# Reading a minibinder interface with a bacterial GIY-YIG protein

The starting design is a 93-residue minibinder modelled against a bacterial GIY-YIG domain-containing protein.

Target sequence: MVYFVYIIQSDKDGSYYIGYTSDLEERVERHNQGRSAFTRSKAPWKLIYQEFFSSKSEAMRRENERKRKKTRAYIDSLVRASRA

Starting binder sequence: SPYLESILASLVRFMGAVGESRRARAGGEAAEAVDFDYDLNNAADIMAFIEGAAPYVSSEEVRRMKRRLRRETKGMTKAEQRQWISDEIAAVQ

Modelled complex:
Amino acid sequence: MVYFVYIIQSDKDGSYYIGYTSDLEERVERHNQGRSAFTRSKAPWKLIYQEFFSSKSEAMRRENERKRKKTRAYIDSLVRASRA
Amino acid sequence: SPYLESILASLVRFMGAVGESRRARAGGEAAEAVDFDYDLNNAADIMAFIEGAAPYVSSEEVRRMKRRLRRETKGMTKAEQRQWISDEIAAVQ
């Protein structure tokens, strides 16, 4: 399943909102229909950026970042050590 | 994200990780449950989101994001934050 982080911009005042959804077109339409309190007063909105995530790909990114955190202090202690 | 050094690209990745963690914990209802939105022109709302993400991402990542956001937006008006976000968006496209 594909998920999106997206950014929309208000045509009314140029402000930005960032969101996360599995159905990008439906979510933006809901914002433009005034069905969310956070975005109702600044409709209409236009999509200006999106980034795709899959469950597998996102899980791998998250796990890799945890591994980097867990090993960073150890790696810093080895930064001066050359390996042939 | 094509720009690992951009704070906006980092925030996008951070939100993706939080969202995936929340969906994984929701189980069979995941497709129905997890949408969220934040006001990018409101640094306090973004900061509150980052602080609330601790159950879903590492404490180090939360602290790193808080520090970067604070540094990048220090002393900015809302108009300056809007311009800064516009510049960041252009940089990642």

A short binder strand and the loop after it pair with a target strand, Phe36, Tyr38 and Leu40 making backbone hydrogen bonds to target Tyr20, Ile18 and Tyr16. The binder's first helix covers target Val5, Ile7 and Ile18, while its fifth lies against target Tyr16, Ile48 and Tyr49. Binder Asp37 adds a salt bridge to target Arg27.

All structures and outcomes here are computed predictions, untested by experiment. Each mutant swaps residues in the reference, the best binder so far, and is compared with it.

## 1. Asp39Pro

Taken alone, the Asp39Pro mutant is predicted to bind far more tightly than the starting design. Both side chains rest against target Tyr17 from the binder strand, so the benefit may come from removing a charge beside an aromatic ring. Elsewhere, binder Met15 reaches target Tyr20, binder Asp35 forms a salt bridge with target Arg30, and binder Arg82 trades contact with target Gly14 and Tyr16 for a hydrogen bond to the target Asp13 backbone. This mutant becomes the reference.

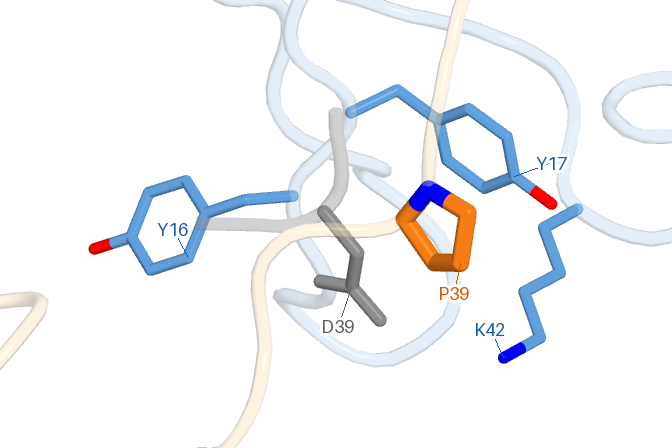
Asp39Pro, with the old side chain gray, the new one orange, and target Tyr16, Tyr17 and Lys42 blue. Throughout, dashed lines are the polar contacts of just the one model drawn; a bond that most other predictions lack is treated as absent in the text.

## 2. Met15Val + Arg82Gln

The binder carrying Met15Val + Arg82Gln is expected to match the reference. In the first helix, the shorter valine keeps target Val5 and Ile18 but loses target Gly19 and Tyr20. In the fifth, glutamine gives up the bond to target Asp13. These contacts appear dispensable, and the reference stands.

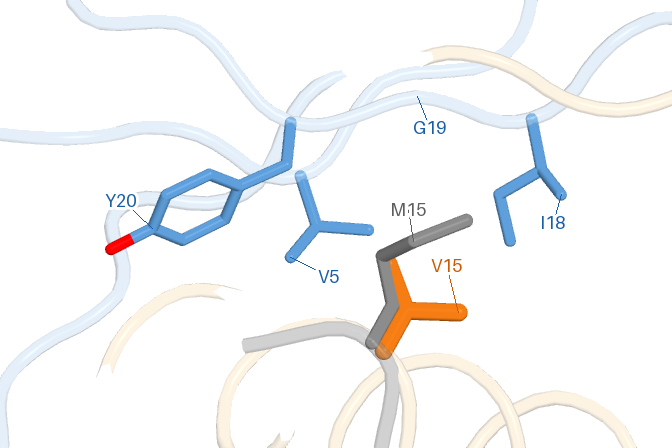
Met15Val beside target Val5, Ile18, Gly19 and Tyr20.

## 3. Leu40Ile

If Leu40Ile were made, predicted binding would stay about the same. This loop residue loses target Ile7 but still meets target Tyr16 and Ile18. Its backbone hydrogen bond also survives, which may explain why different branching is tolerated. Leucine stays.

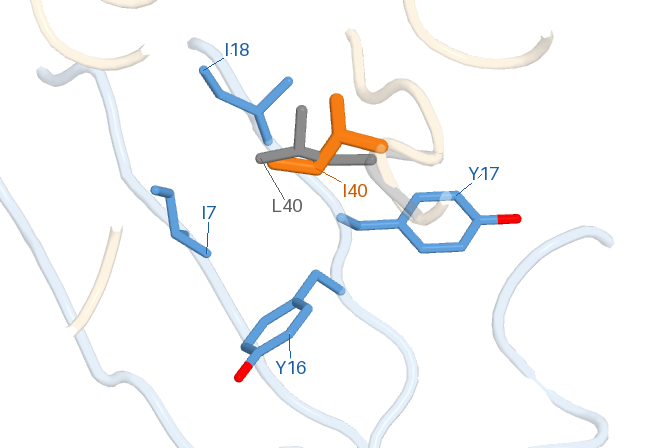
Leu40Ile among target Ile7, Tyr16, Tyr17 and Ile18.

## 4. Met15Val + Gly16Ala

Relative to the reference, Met15Val + Gly16Ala is predicted to favor complex formation. Valine again touches target Val5 and Ile18. Glycine only grazes the target, whereas alanine sets a methyl group against target Phe53 and generally suits a helix better. Since Met15Val brings no gain in mutant 2, alanine is a plausible contributor, but neither swap is tested alone. Both are carried forward.

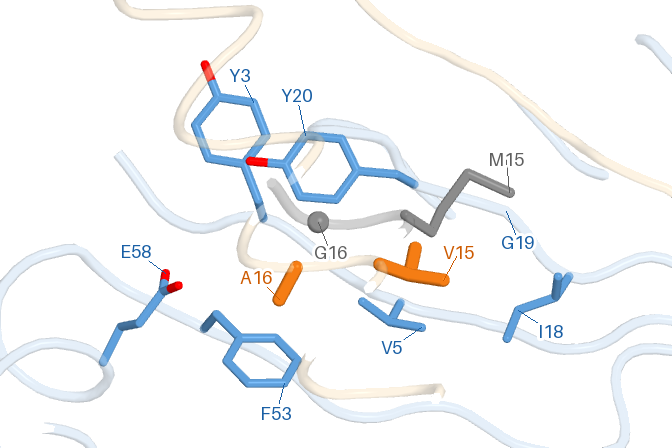
Met15Val + Gly16Ala near target Val5, Ile18, Tyr20 and Phe53.

## 5. Ile7Phe + Asp35Glu

The Ile7Phe + Asp35Glu mutant may well bind more tightly than the reference, as modelled. Binder position 7, in the first helix, has no lasting target contact with either side chain. In the loop before the strand, Asp35 now touches only target Thr21. Glutamate keeps that hydrogen bond and, being one carbon longer, forms salt bridges with target Arg27 and Arg30. Binder Glu20 and Ala31 also gain hydrogen bonds to target Lys56 and Tyr3, respectively. Charge pairing is an attractive explanation, although an indirect effect of phenylalanine cannot be excluded. Both swaps enter the reference.

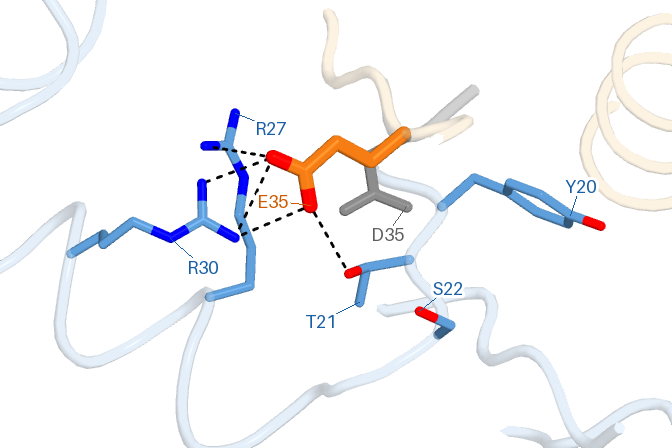
Asp35Glu with target Thr21, Arg27 and Arg30.

## 6. Tyr38Phe

With Tyr38Phe, the binder roughly equals the reference in computed binding. This strand residue sheds its hydroxyl, keeps its backbone bond to target Ile18 and now nestles against that residue, while binder Val15 loses touch with it. The hydroxyl seems unnecessary, but the swap is not kept.

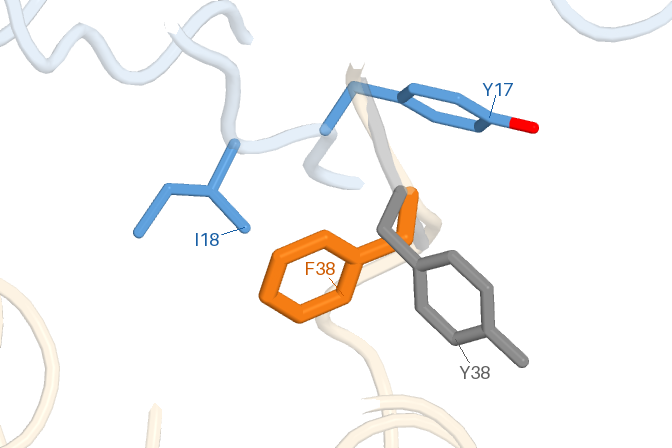
Tyr38Phe alongside target Tyr17 and Ile18.

## 7. Ser86Lys

Making Ser86Lys would probably leave modelled binding unchanged. Serine, in the fifth helix, hydrogen-bonds to target Tyr16, whereas the long, charged lysine only brushes it. That bond apparently adds little, perhaps because water can replace it. Serine remains.

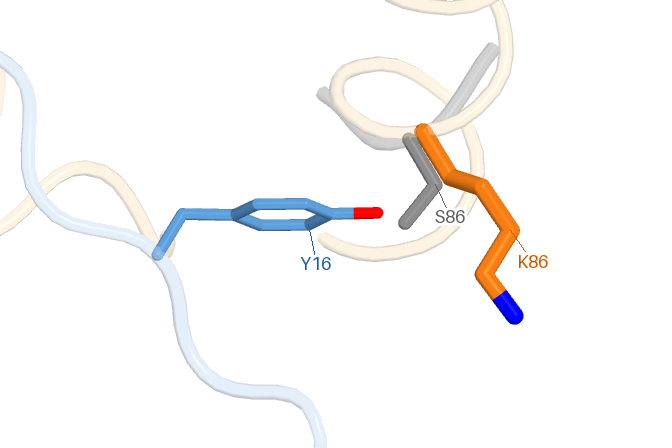
Ser86Lys next to target Tyr16.

## 8. Arg13Lys

Compared with the reference, Arg13Lys is predicted to leave complex formation unaffected. From the first helix, arginine forms a salt bridge with target Glu63 but also approaches the positive target Arg66. Lysine engages neither, so the lost attraction and relieved repulsion may cancel. The reference holds.

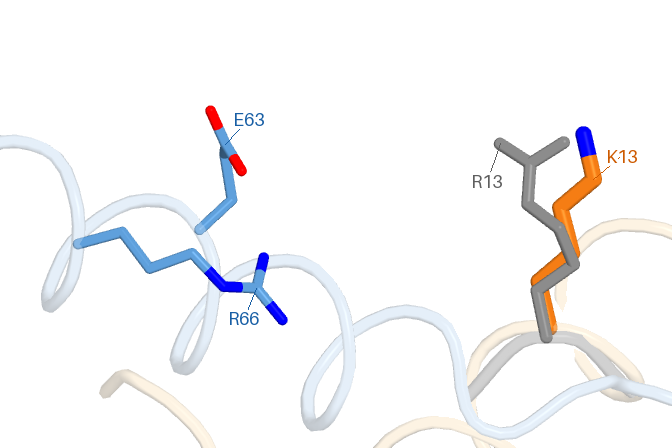
Arg13Lys with target Glu63 and Arg66.

## 9. Pro39Met + Ile89Tyr

The Pro39Met + Ile89Tyr mutant is expected to bind less tightly than the reference. On the strand, methionine retains target Tyr17 and adds target Lys42. In the fifth helix, isoleucine fits among target Ile7, Tyr16 and Ile48, and tyrosine loses the last of these. Binder Leu40 also parts from target Ile7. A bulky ring may disturb this hydrophobic cluster, though the cost cannot be assigned to either swap. Both are dropped.

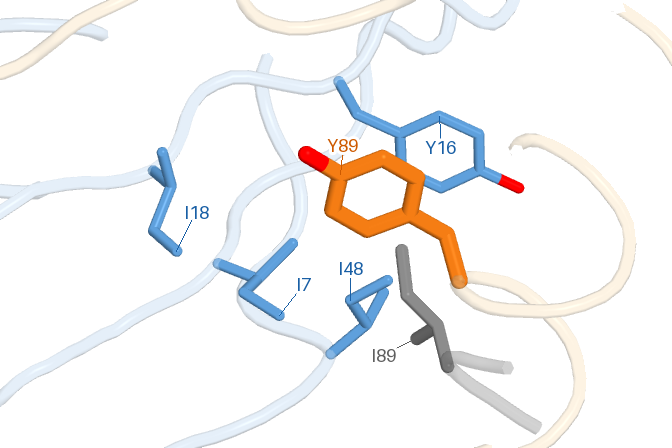
Ile89Tyr among target Ile7, Tyr16, Ile18 and Ile48.

## 10. Leu4Ala

The binder bearing Leu4Ala is predicted to perform like the reference. Leucine, in a loop near the binder's amino terminus, only skims target Lys70, and alanine makes no persistent contact. There seems little to lose by trimming it, and the swap is set aside.

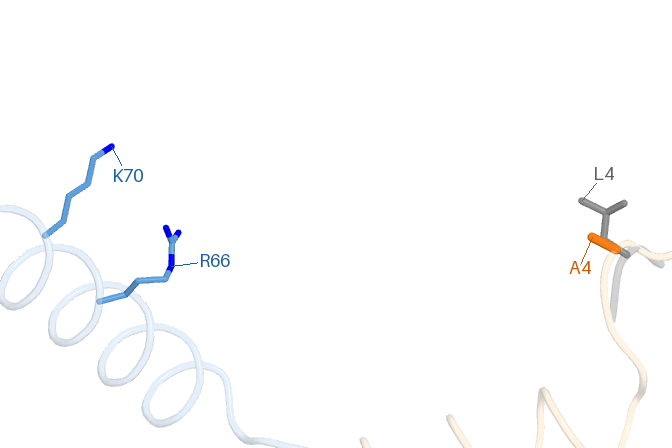
Leu4Ala near target Arg66 and Lys70.

## 11. Arg82Trp

Were Arg82Trp introduced, computed binding would be much the same. Arginine hydrogen-bonds from the fifth helix to the backbone of target Asp13 and Gly14. Tryptophan keeps the latter bond and leans on target Gly14 and Tyr16, possibly an even trade of polar for nonpolar contact. Arginine stays.

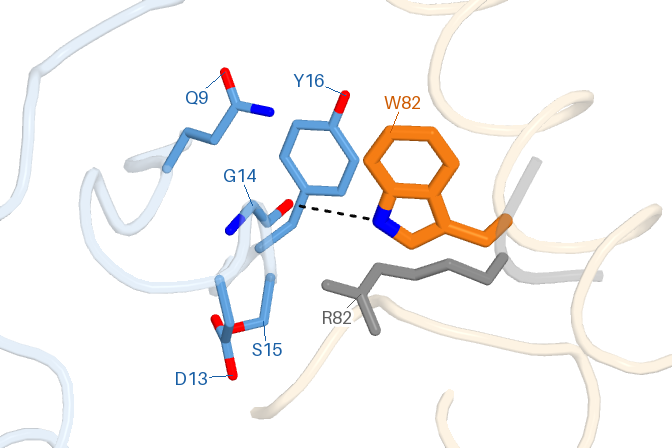
Arg82Trp beside target Asp13, Gly14 and Tyr16.

## 12. Tyr38Trp + Ile89Val

Against the reference, Tyr38Trp + Ile89Val seems neutral for modelled complex formation. Tryptophan preserves the strand's backbone bond to target Ile18. Valine loses target Ile7 but, unlike tyrosine at the same position, holds both target Tyr16 and Ile48. This suggests that the site accepts a smaller aliphatic group. Neither swap is retained.

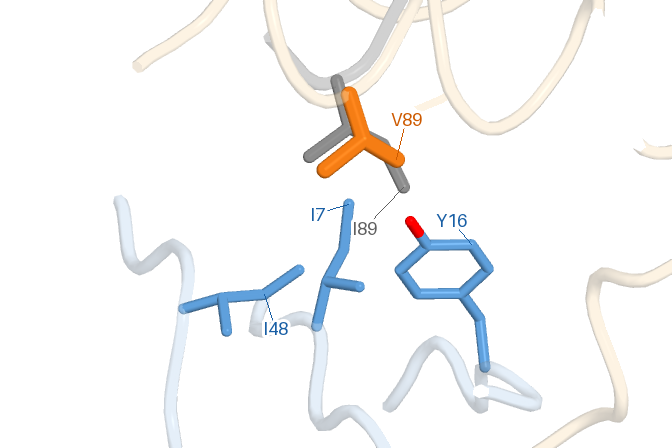
Ile89Val with target Ile7, Tyr16 and Ile48.

## 13. Leu4Gln + Val15Thr

The Leu4Gln + Val15Thr mutant is predicted to bind about as tightly as the reference. Glutamine finds no stable partner from the peripheral loop. Threonine, shaped like valine but more polar, keeps target Val5 and releases target Ile18. Binder Tyr38 now touches that isoleucine, perhaps compensating. The reference is unchanged.

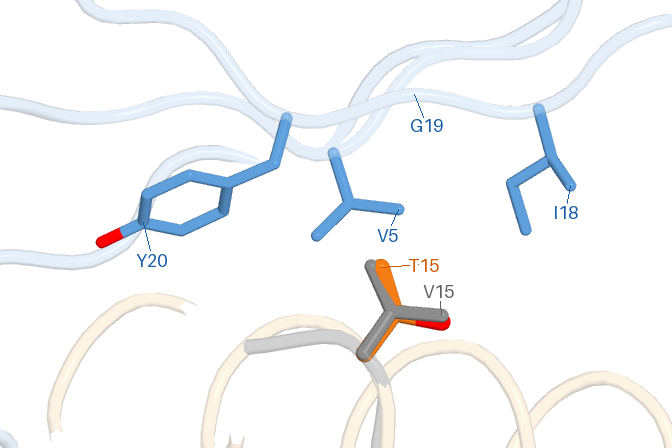
Val15Thr near target Val5, Ile18, Gly19 and Tyr20.

## 14. Val12Thr + Tyr38Ile

Carrying Val12Thr + Tyr38Ile, the binder is expected to draw level with the reference. In the first helix, threonine keeps target Val5 and exchanges contact with target Tyr49 and Phe53 for a hydrogen bond to target Glu51. Isoleucine maintains the strand pairing and sits against target Ile18, so binder position 38 seems not to need a ring. Neither swap goes forward.

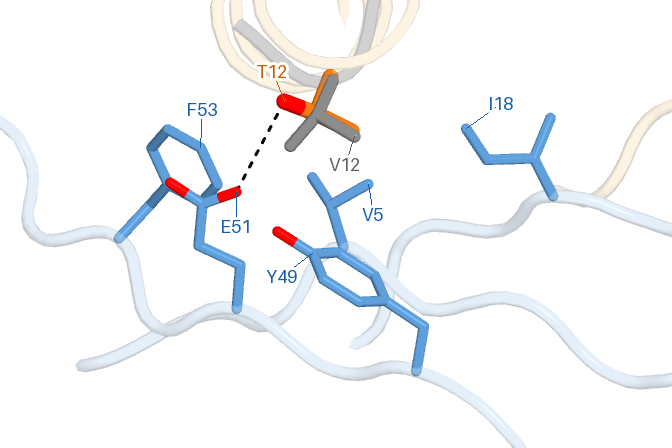
Val12Thr among target Val5, Tyr49, Glu51 and Phe53.

## 15. Val12Ile + Pro39Ala

If Val12Ile + Pro39Ala were made, predicted binding would hardly move. Isoleucine meets target Val5, Tyr49 and Phe53 just as valine does, and alanine takes proline's place against target Tyr17. This hints that the gain in mutant 1 owes more to removing aspartate than to proline's rigid ring. The reference stands.

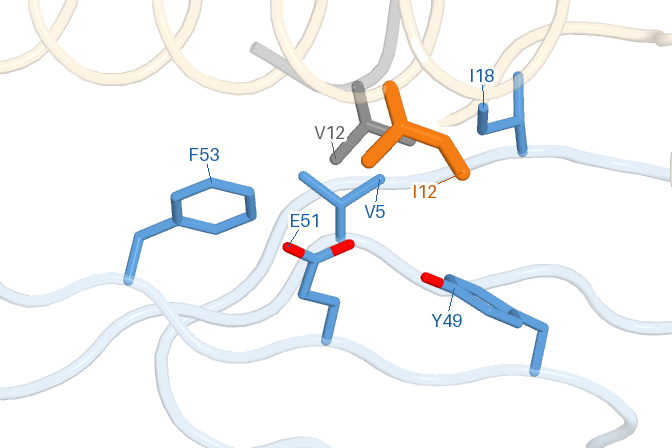
Val12Ile with target Val5, Tyr49 and Phe53.

## 16. Ala24Glu

Relative to the reference, Ala24Glu has no clear effect on computed complex formation. Alanine, in the first helix, does not engage the target, and glutamate only just reaches target Ser57. The new charge probably remains in water. Alanine is kept.

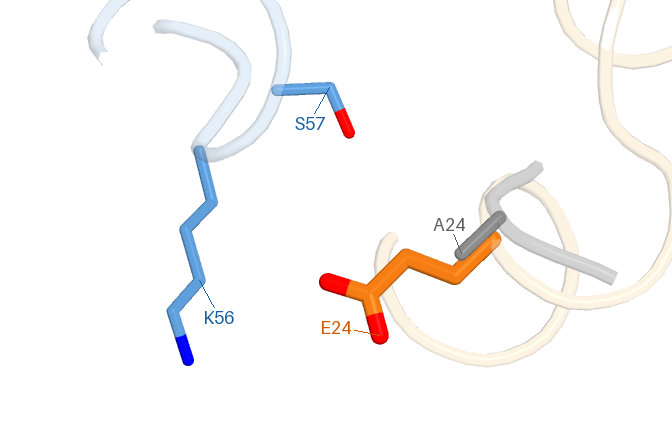
Ala24Glu near target Lys56 and Ser57.

## 17. Arg23Met + Glu32Asp

As modelled, the Arg23Met + Glu32Asp mutant may well bind as tightly as the reference. In the first helix, methionine stays against target Tyr3 but loses arginine's contact and hydrogen bond with target Tyr20. In the second, aspartate keeps target Met1, loses a backbone hydrogen bond to target Ser22 and approaches the like-charged target Glu58. The contacts do not explain why this costs so little. Neither swap is adopted.

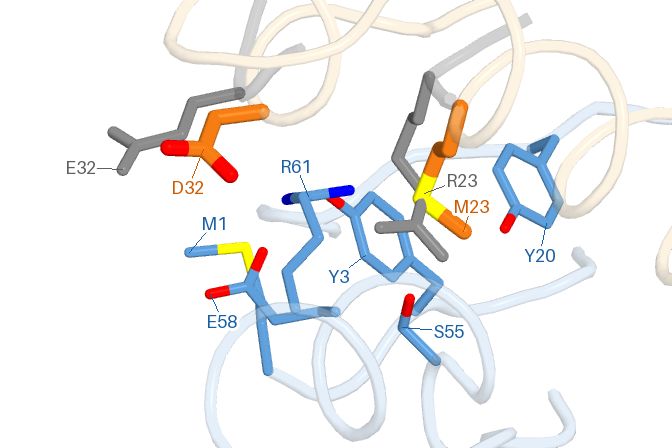
Arg23Met + Glu32Asp with target Met1, Tyr3, Tyr20 and Glu58.

## What the target favors

The best design in the series is mutant 5, which carries Ile7Phe + Met15Val + Gly16Ala + Asp35Glu + Asp39Pro and is predicted to bind far better than the start, with a confidently modelled interface.

Final binder sequence: SPYLESFLASLVRFVAAVGESRRARAGGEAAEAVEFDYPLNNAADIMAFIEGAAPYVSSEEVRRMKRRLRRETKGMTKAEQRQWISDEIAAVQ

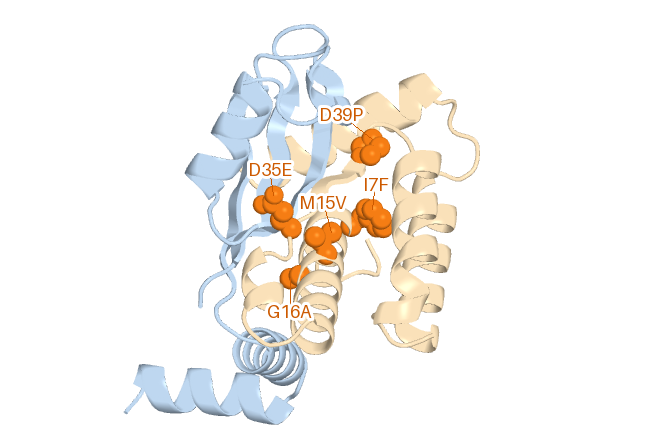
The final complex, with the target pale blue, the binder pale orange and side chains that differ from the start as orange spheres.

The predictions favor a binder whose positions 36, 38 and 40 pair through the backbone with the target strand. Position 38 accepts varied hydrophobic side chains, while 39 does best with a compact, uncharged residue against target Tyr17. Acidic residues at binder positions 35 and 37 complement target Arg27, with glutamate at 35 also reaching target Arg30.

In the binder's helices, the favored residues are small or medium and nonpolar: valine at 12 and 15, alanine at 16 against target Phe53, and isoleucine or valine at 89 against target Tyr16 and Ile48. Threonine is tolerated at 12 and 15, and the swaps tried at binder positions 4, 13, 23, 24, 32, 82 and 86 make little difference. The predictions argue against aspartate at 39 and against combining methionine there with tyrosine at 89.